# Changing an antibody Fv against a DUF3127 domain-containing protein

The binder covered a loop and an adjoining patch of strands on a DUF3127 domain-containing protein from Prevotellaceae.

Target sequence: MREYKVFKLLALRQGTSERTGQEWKSREVVLESTDEVMYPDLIVATLRGDWAENPDFKEGDIVEAGLSFFAHEKDGRWYNNVRIIKIDKR

Starting Fv: VH: QVQLVQSGAEVKKPGASVKVSCKAFGYTFTNYYMHWVRQAPGQGLEWVGWIMVYIGRARYAQKFQGRVTMTRDTSISTAYMELSRLRSDDTAVYYCARDSRRLGHALDSWGQGTMVTVSS VL: DIQMTQSPSSVSASVGDRVTIACQASQYIKNNLNWYQQRPGKAPQLLIYKASTLHSGVPSRFSGSGSGTDFTLTINSLQPEDFATYYCQQNSKIPATFGGGTKLEIK

Predicted complex (target, then binder):
Amino acid sequence: MREYKVFKLLALRQGTSERTGQEWKSREVVLESTDEVMYPDLIVATLRGDWAENPDFKEGDIVEAGLSFFAHEKDGRWYNNVRIIKIDKR
Amino acid sequence: QVQLVQSGAEVKKPGASVKVSCKAFGYTFTNYYMHWVRQAPGQGLEWVGWIMVYIGRARYAQKFQGRVTMTRDTSISTAYMELSRLRSDDTAVYYCARDSRRLGHALDSWGQGTMVTVSS
Amino acid sequence: DIQMTQSPSSVSASVGDRVTIACQASQYIKNNLNWYQQRPGKAPQLLIYKASTLHSGVPSRFSGSGSGTDFTLTINSLQPEDFATYYCQQNSKIPATFGGGTKLEIK
Repeated sequence: MREYKVFKLLALRQGTSERTGQEWKSREVVLESTDEVMYPDLIVATLRGDWAENPDFKEGDIVEAGLSFFAHEKDGRWYNNVRIIKIDKR
Repeated sequence: QVQLVQSGAEVKKPGASVKVSCKAFGYTFTNYYMHWVRQAPGQGLEWVGWIMVYIGRARYAQKFQGRVTMTRDTSISTAYMELSRLRSDDTAVYYCARDSRRLGHALDSWGQGTMVTVSS
Repeated sequence: DIQMTQSPSSVSASVGDRVTIACQASQYIKNNLNWYQQRPGKAPQLLIYKASTLHSGVPSRFSGSGSGTDFTLTINSLQPEDFATYYCQQNSKIPATFGGGTKLEIK
């Protein structure tokens, strides 16, 4: 768990997986490092499911979040993914 | 070639707000940070904050937090700094300055400055 | 906040002299140190970035050195146009901070 500032909550996205037929909901959250460096980094992380629909935090909040990092390959290219697995408003 | 042109001098009373503009020419405005730096008469330079022009994200020196807002309008390549609840010690020339990542984020082009005078 | 202590606050020198200006950071800043020149009534202009790299168009008589906390700006063979105020600036940690300035005057 690390501290972040919520910079942006993007629009809810949802649909049905063509492969599995399962309903999905996601929302990207842009998180800002709280480090004192001159140009703190941003990272985009994904909320899934009911959290994506109804987050109990807003832009500007300080949160503690646990992130899961994984990569997948498609057509010879590798893509990074960041998922929010736990998040609490501080 | 690169040019930053600021709005004209302002005279304000204590408690008022001021909004200074900085129009950019000769480069891709959205590819750079814009900084604001002030200089009181006869004094040194003081950093106020920056705005990341592309997404509108800003960071401020703590002493200005809550009183300063930095914005931009990308359709007219213009950055803005608004300072509220003015006091006499806010009297200064306010500069906009372009931050170049390629130059280690040094301030490589400066506006001509805007004098803001706060007096009764 | 990182304090930038600049010395001397002023110096009188003649055309042709060698002048050295010191800048000390209160914390380690690696090479995140920039130098600016400000002529009277004008905006500052970038001279040196990353402690030692000359900005485009800056004469080779200017040089910067140092890393960590101790930095110097050197002007070899001072010219009439070099009489100005010089500022160091760290951009390692927020807030960016400037030294107090060194006014270089003609003797």

The loop ran from Asp35 to Pro40 and included Met38 and Tyr39, while the strands presented Lys5, Phe7, Lys8, Glu32 and Leu42. Binder residues carry H: (heavy chain) or L: (light chain), and target residues have no prefix. Numbering is sequential along each chain, not by an antibody scheme. However plausible, all structures and binding effects here were computed, not measured.

## Tyrosine in place of H:Arg57, leucine in place of H:Asp99, methionine in place of L:Lys93, tryptophan in place of L:Pro95

H:Arg57 lay against Phe7 and Leu42, formed a salt bridge with Glu32 and hydrogen-bonded to the Pro40 backbone. H:Asp99 hydrogen-bonded to Tyr39, and both light-chain residues grazed the loop.

Compared with the starting design, this candidate showed a large loss of predicted affinity. It could not be placed reliably. Losing the polar partners of Glu32 and Tyr39 was one possible cause.

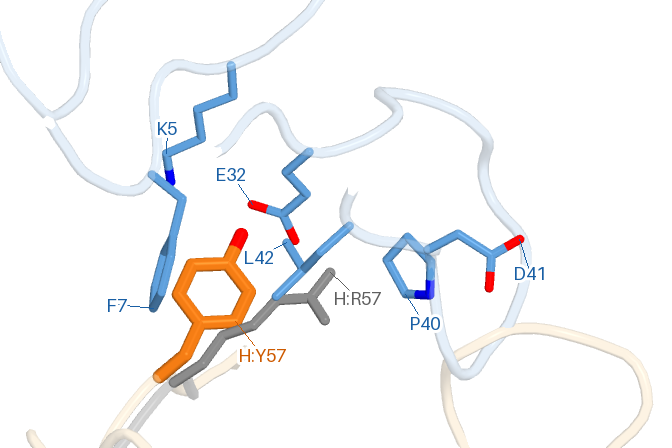
Tyrosine (orange) in place of H:Arg57 (gray), overlaid on the earlier pose, with target Phe7, Glu32, Pro40 and Leu42 (blue). Here and below, any dashes link polar atoms that lie close in one sampled model; some don't hold up in repeat predictions, and the text doesn't count them.

## Glutamine in place of H:Arg57, serine in place of L:Ile94

H:Arg57 spanned Phe7, Glu32 and Leu42. L:Ile94 rested against Glu36 and Met38 and shared a backbone hydrogen bond with Glu36.

All told, this candidate was predicted to bind more strongly, and both changes were carried forward. Glutamine still touched Phe7 and Leu42 and hydrogen-bonded to Glu32, while serine kept the backbone bond and the Met38 contact. H:Trp50 gained contact with Met38 and Pro40, and H:Arg59 bonded to the Asp35 backbone, although L:Ser92 lost its backbone bond to Met38. The smaller side chains may have let the loop settle closer to the heavy chain.

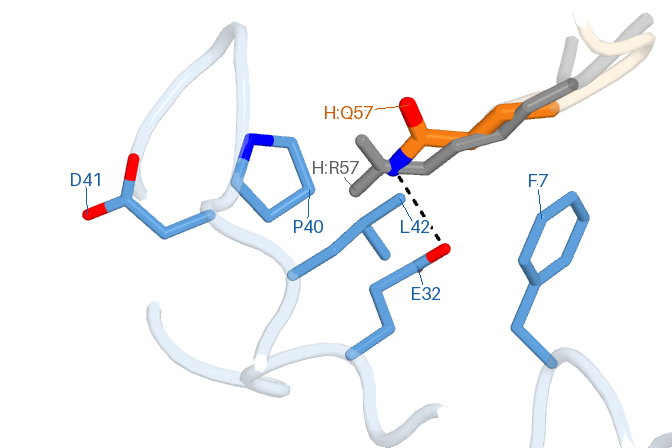
Glutamine in place of H:Arg57, with target Phe7, Glu32 and Leu42.

## Arginine in place of H:Gln57, isoleucine in place of H:Ala58, serine in place of L:Thr53, isoleucine in place of L:Ser94

H:Gln57 bonded to Glu32 and L:Ser94 to Glu36. H:Ala58 skimmed Lys5 and Glu32, and L:Thr53 made no lasting contact.

For predicted binding, these changes were about neutral, and none was kept. The two restored residues recovered their earlier interactions, while H:Trp50 lost Pro40. Since the reversions undid a gain, the other changes may have compensated, though neither touched the target steadily.

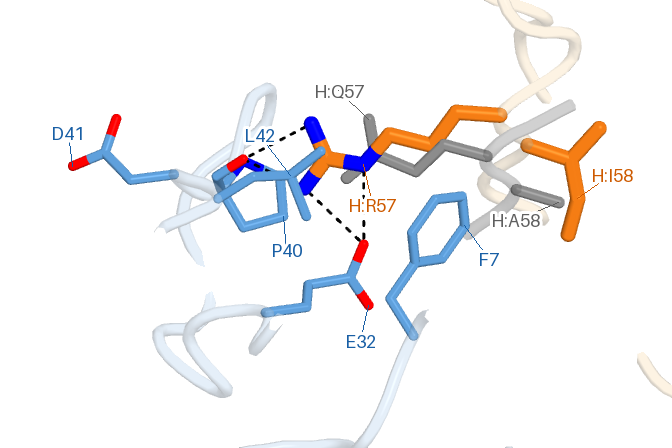
Arginine in place of H:Gln57 and isoleucine in place of H:Ala58, with target Phe7 and Glu32.

## Lysine in place of H:Gln57, isoleucine in place of L:Ala96

H:Gln57 met Phe7, Glu32 and Leu42, and L:Ala96 sat against Met38. Compared with the best design so far, this candidate showed a steep loss of predicted affinity. No dependable pose emerged. Isoleucine may have crowded Met38, or lysine may have fitted the strands poorly.

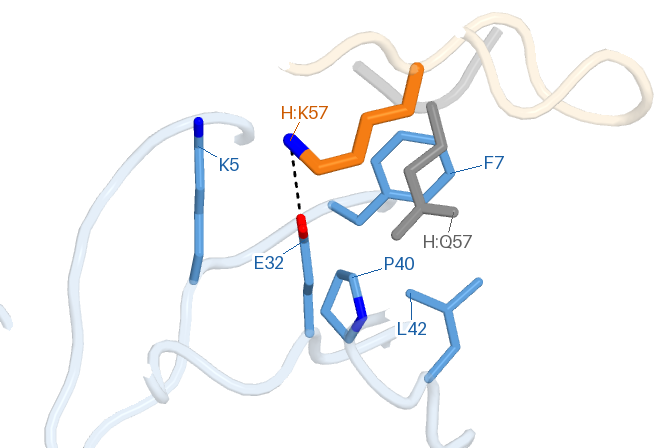
Lysine in place of H:Gln57, with target Lys5, Phe7 and Glu32.

## Isoleucine in place of H:Gln57, tryptophan in place of H:Asp99

The old residues hydrogen-bonded to Glu32 and Tyr39, respectively. Overall, this candidate was predicted to bind far more weakly. Its contacts were uncertain, but an isoleucine side chain cannot hydrogen-bond, and tryptophan may have filled space that Tyr39 needed.

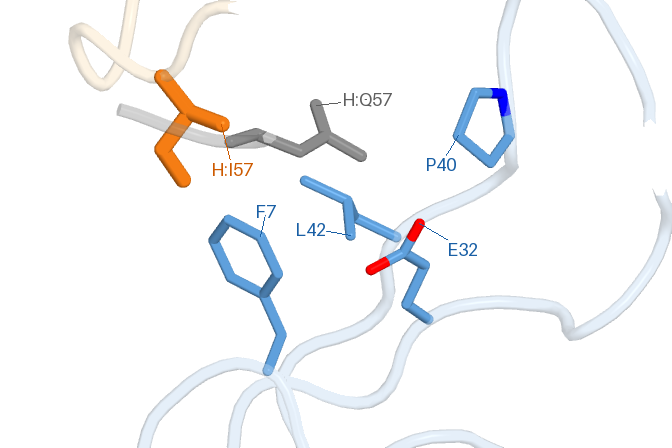
Isoleucine in place of H:Gln57, with target Phe7, Glu32 and Leu42.

## Aspartate in place of H:Trp50, glycine in place of H:Arg59, glutamate in place of H:Asp99, arginine in place of L:Ser94

All four old residues hydrogen-bonded to the loop: H:Trp50 to Met38, H:Arg59 to Asp35 and Val37, H:Asp99 to Tyr39, and L:Ser94 to Glu36.

For modelled binding, the combination was very harmful. The complex was left poorly defined. Removing the tryptophan ring and H:Arg59 side chain plausibly took away much of the loop's support.

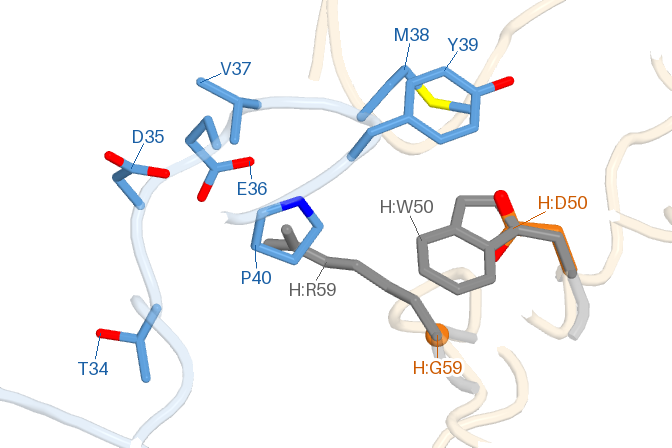
Glycine in place of H:Arg59 and aspartate in place of H:Trp50, overlaid on the earlier pose, with target Thr34 to Pro40.

## Leucine in place of L:Ser92, arginine in place of L:Lys93

L:Ser92 brushed Val37 and Met38, and L:Lys93 brushed Glu36 and Met38. Against the best design so far, this candidate showed essentially no change in predicted affinity and was set aside. Leucine regained the backbone bond to Met38, while arginine stayed peripheral. That bond apparently added little here.

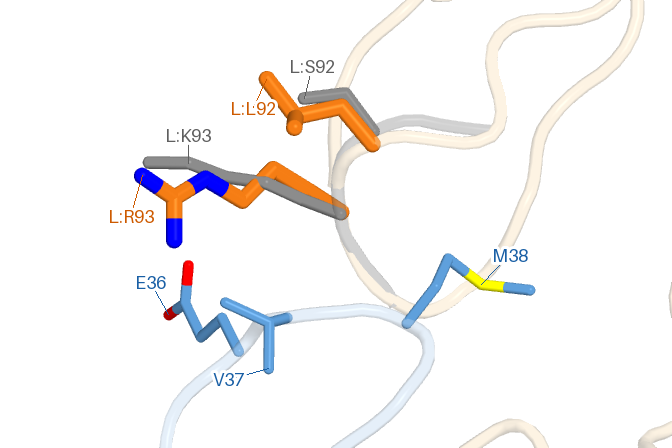
Leucine in place of L:Ser92 and arginine in place of L:Lys93, with target Glu36 to Met38.

## Arginine in place of H:Tyr33

H:Tyr33, in the first heavy-chain binding loop, leaned against Tyr39. All told, the arginine variant was predicted to bind much more weakly. It had no trustworthy pose. A flexible, charged side chain was probably a poor substitute for an aromatic wall beside Tyr39.

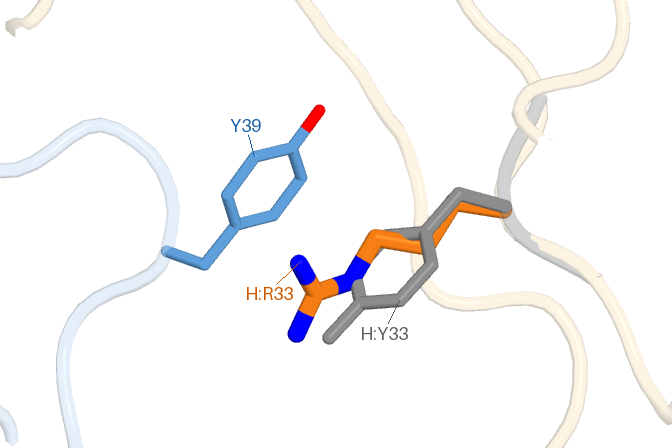
Arginine in place of H:Tyr33, overlaid on the earlier pose, with target Tyr39.

## Phenylalanine in place of H:Tyr33 and H:Gln57, valine in place of L:Asn91 and L:Ala96

H:Tyr33 touched Tyr39, H:Gln57 bonded to Glu32, L:Asn91 grazed Met38 and Tyr39, and L:Ala96 met Met38.

For predicted binding, this more hydrophobic set was severely harmful. Its contacts could not be established. A lost bond to Glu32 or crowding around Met38 may have contributed.

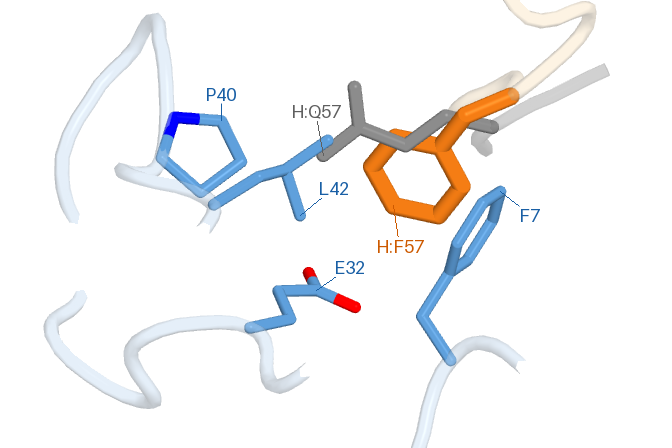
Phenylalanine in place of H:Gln57, with target Phe7, Glu32 and Leu42.

## Arginine in place of H:Tyr33, H:Met52 and H:Gln57, leucine in place of L:Ser94

H:Tyr33 flanked Tyr39, H:Gln57 lay on the strands, and L:Ser94 met Glu36 and Met38. H:Met52 had no consistent partner.

Relative to the best design so far, this candidate showed a large loss of computed affinity. Its placement was unreliable. H:Arg33 had been damaging alone and may have been enough to explain the loss.

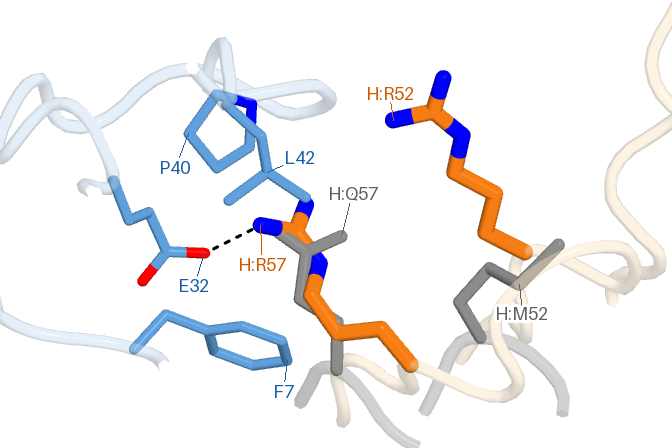
Arginine in place of H:Gln57 and H:Met52, with target Phe7, Glu32 and Pro40.

## Glycine in place of H:Tyr54, lysine in place of H:Arg59, leucine in place of L:Ser92, arginine in place of L:Lys93

H:Tyr54 made no stable contact. H:Arg59 bonded to the Asp35 and Val37 backbones and touched Pro40, while the light-chain pair skimmed the loop.

Overall, this candidate was predicted to bind more strongly, and all four changes entered the best design so far. Lysine lay against Met38 and Pro40 without arginine's backbone bonds, and leucine bonded through its backbone to Met38. Glycine stayed clear of the target and L:Arg93 remained marginal. Because the light-chain pair had been neutral alone, the gain probably involved one or both heavy-chain changes, perhaps through lysine's hydrocarbon stem meeting the loop's nonpolar residues.

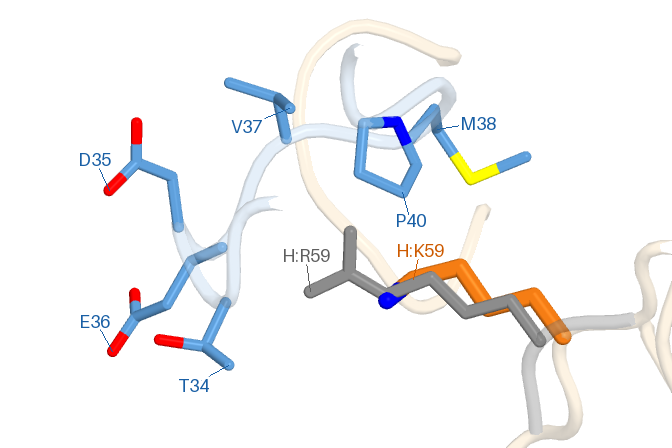
Lysine in place of H:Arg59, with target Asp35, Val37, Met38 and Pro40.

## Valine in place of H:Gln57, isoleucine in place of H:His105

H:Gln57 engaged Phe7, Glu32 and Leu42, and H:His105 pressed against Tyr39. For predicted binding, this pair was very harmful. Valine reached only Phe7, and isoleucine scarcely met Tyr39. H:Lys59 gained a salt bridge to Glu32 and L:Arg93 a bond to the Asp35 backbone, but these apparently could not offset thinner packing at both sites.

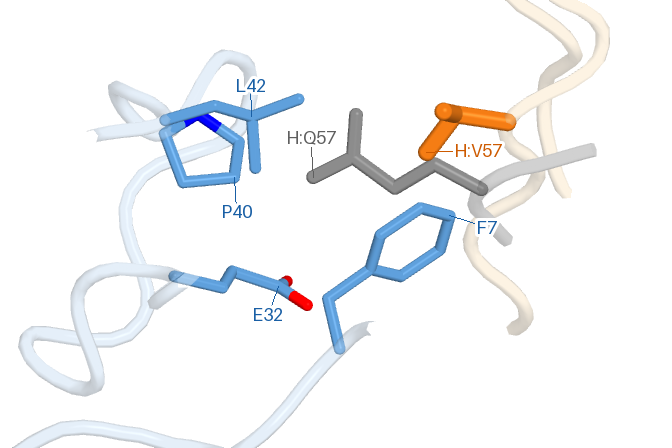
Valine in place of H:Gln57, with target Phe7, Glu32 and Leu42.

## Glutamate in place of H:His105 and L:Arg93, phenylalanine in place of L:Ser94, threonine in place of L:Ala96

H:His105 touched Tyr39, L:Arg93 grazed the loop, and L:Ser94 and L:Ala96 bordered Met38. Compared with the best design so far, this candidate showed a sharp loss of predicted affinity. No convincing pose was found. The acidic Asp35 and Glu36 may have repelled the glutamates, or the larger side chains may have crowded Met38.

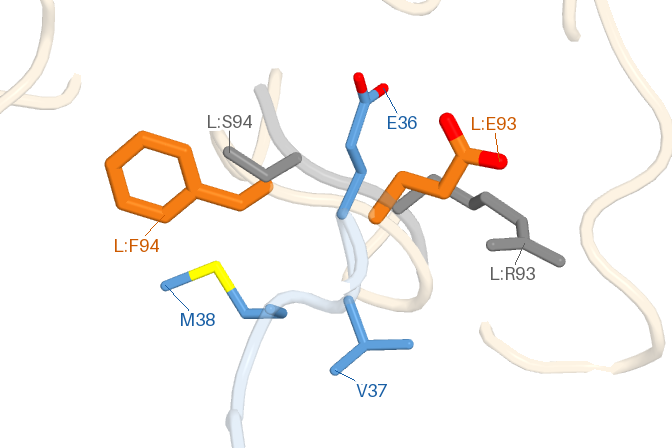
Phenylalanine in place of L:Ser94 and glutamate in place of L:Arg93, with target Glu36 to Met38.

## Aspartate in place of L:Asn91

L:Asn91 lightly touched Met38 and Tyr39. All told, the aspartate variant was predicted to bind about the same and was not kept. It made the same glancing contacts, although H:Asp99 lost its packing against Tyr39. This peripheral position seemed to tolerate a charge of similar size.

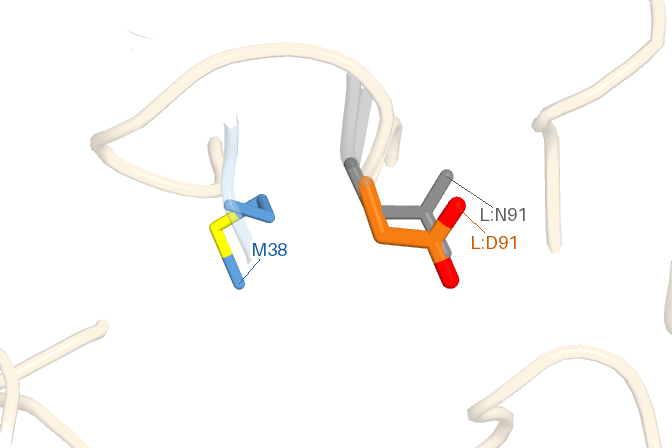
Aspartate in place of L:Asn91, with target Met38.

## Arginine in place of H:Tyr33, on the updated design

H:Tyr33 still rested against Tyr39. For predicted binding, arginine was harmful. This time it was modelled in contact with Tyr39, suggesting that contact alone could not replace a flat, uncharged ring.

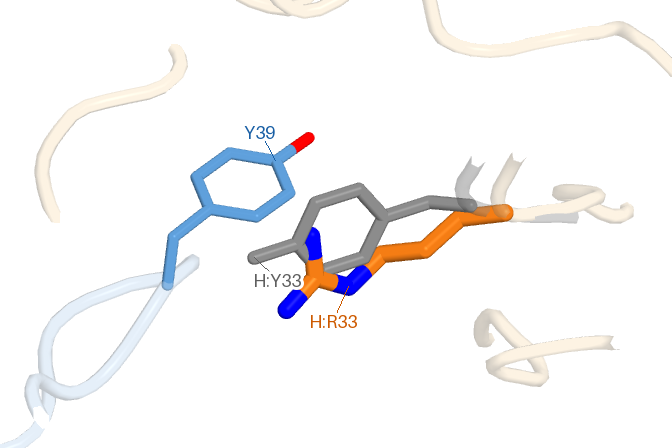
Arginine in place of H:Tyr33, with target Tyr39.

## Isoleucine in place of H:Ala58

H:Ala58, in the second heavy-chain binding loop, now had no persistent target contact. Against the best design so far, this candidate showed a gain in predicted affinity, and the change was kept. Isoleucine only grazed Lys5, so contacts did not explain the gain. It may have steadied its neighbours H:Gln57 and H:Lys59.

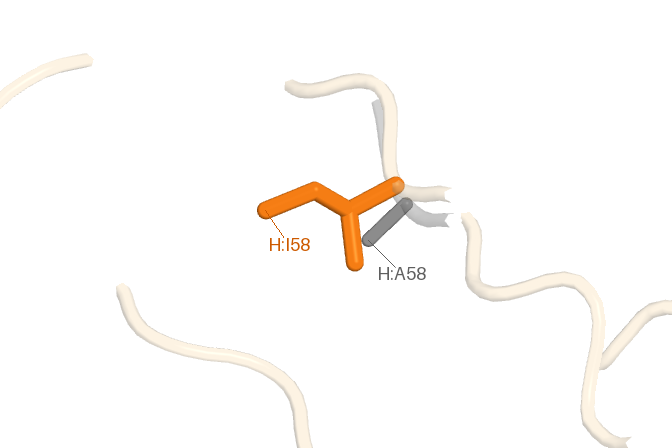
Isoleucine in place of H:Ala58, with no target residue near enough to be drawn.

## Phenylalanine in place of H:Ile55

H:Ile55 sat against Phe7. Overall, the phenylalanine variant was predicted to bind more weakly. It still touched Phe7, so the contacts left the loss unexplained. The ring perhaps fitted less well than the compact, branched chain.

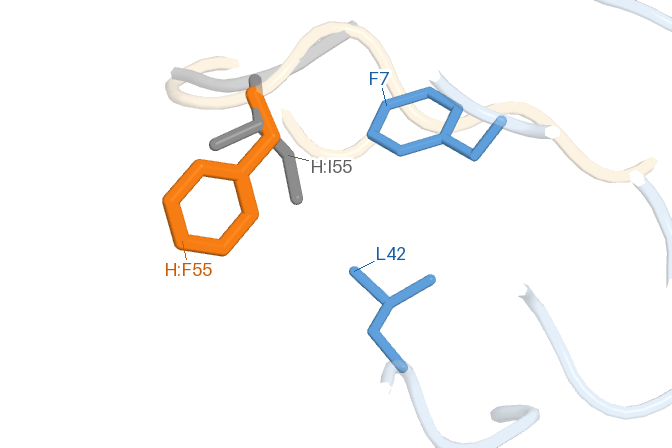
Phenylalanine in place of H:Ile55, with target Phe7 and Leu42.

## Arginine in place of H:Gln57, lysine in place of L:Arg93

H:Gln57 touched Phe7 and Leu42 and bonded to Glu32, while L:Arg93 skimmed the loop. For predicted binding, these reversions were very harmful. Arginine regained the Glu32 salt bridge and the Pro40 backbone bond, and lysine remained marginal. H:Trp50 again lost Pro40, which may have contributed, but the same loss had occurred in an earlier neutral candidate and did not explain so large a drop.

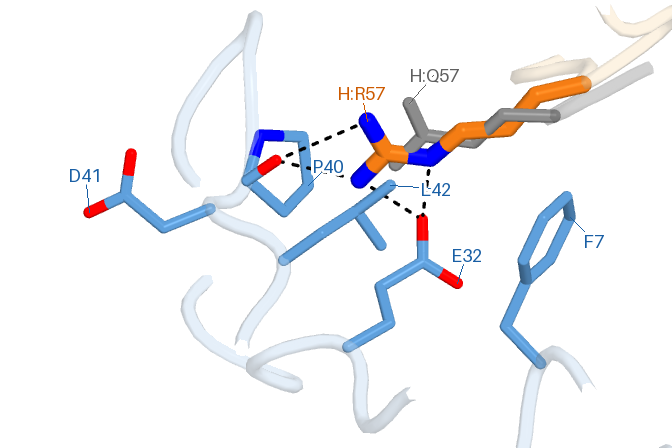
Arginine in place of H:Gln57, with target Phe7, Glu32, Pro40 and Leu42.

## The best design and what the predictions favored

Best design overall: VH: QVQLVQSGAEVKKPGASVKVSCKAFGYTFTNYYMHWVRQAPGQGLEWVGWIMVGIGQIKYAQKFQGRVTMTRDTSISTAYMELSRLRSDDTAVYYCARDSRRLGHALDSWGQGTMVTVSS VL: DIQMTQSPSSVSASVGDRVTIACQASQYIKNNLNWYQQRPGKAPQLLIYKASTLHSGVPSRFSGSGSGTDFTLTINSLQPEDFATYYCQQNLRSPATFGGGTKLEIK

It carried H:Gly54, H:Gln57, H:Ile58, H:Lys59, L:Leu92, L:Arg93 and L:Ser94. It was predicted to bind far better than the start, with moderate confidence in the modelled interface.

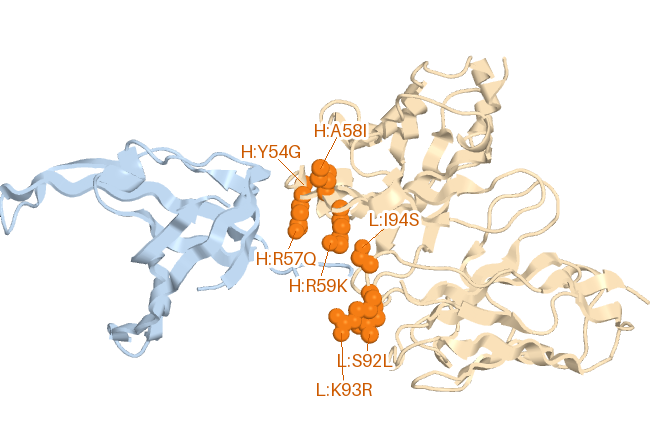
The final complex, with the target pale blue, the binder pale orange and the changed side chains as orange spheres.

The predictions favored a binder that enclosed Met38 and Tyr39. Around Tyr39, that meant rings at H:Tyr33, H:Trp50 and H:His105 and hydrogen-bond partners at H:His35 and H:Asp99. Around Met38, it meant H:Trp47, H:Trp50 and H:Lys59 together with the small L:Ser94 and L:Ala96, while backbone bonds from L:Leu92 and L:Ser94 held the loop.

On the strands, the predictions favored branched H:Ile55 against Phe7 and neutral, polar H:Gln57, long enough to reach Phe7, Leu42 and Glu32, with H:Ile58 beside it.

Single changes argued against arginine in place of H:Tyr33 and phenylalanine in place of H:Ile55. Combined changes argued, less directly, against enlarging L:Ala96 or replacing H:Trp50, H:Asp99 or H:His105. An added salt bridge to Glu32 was no assurance of better predicted binding.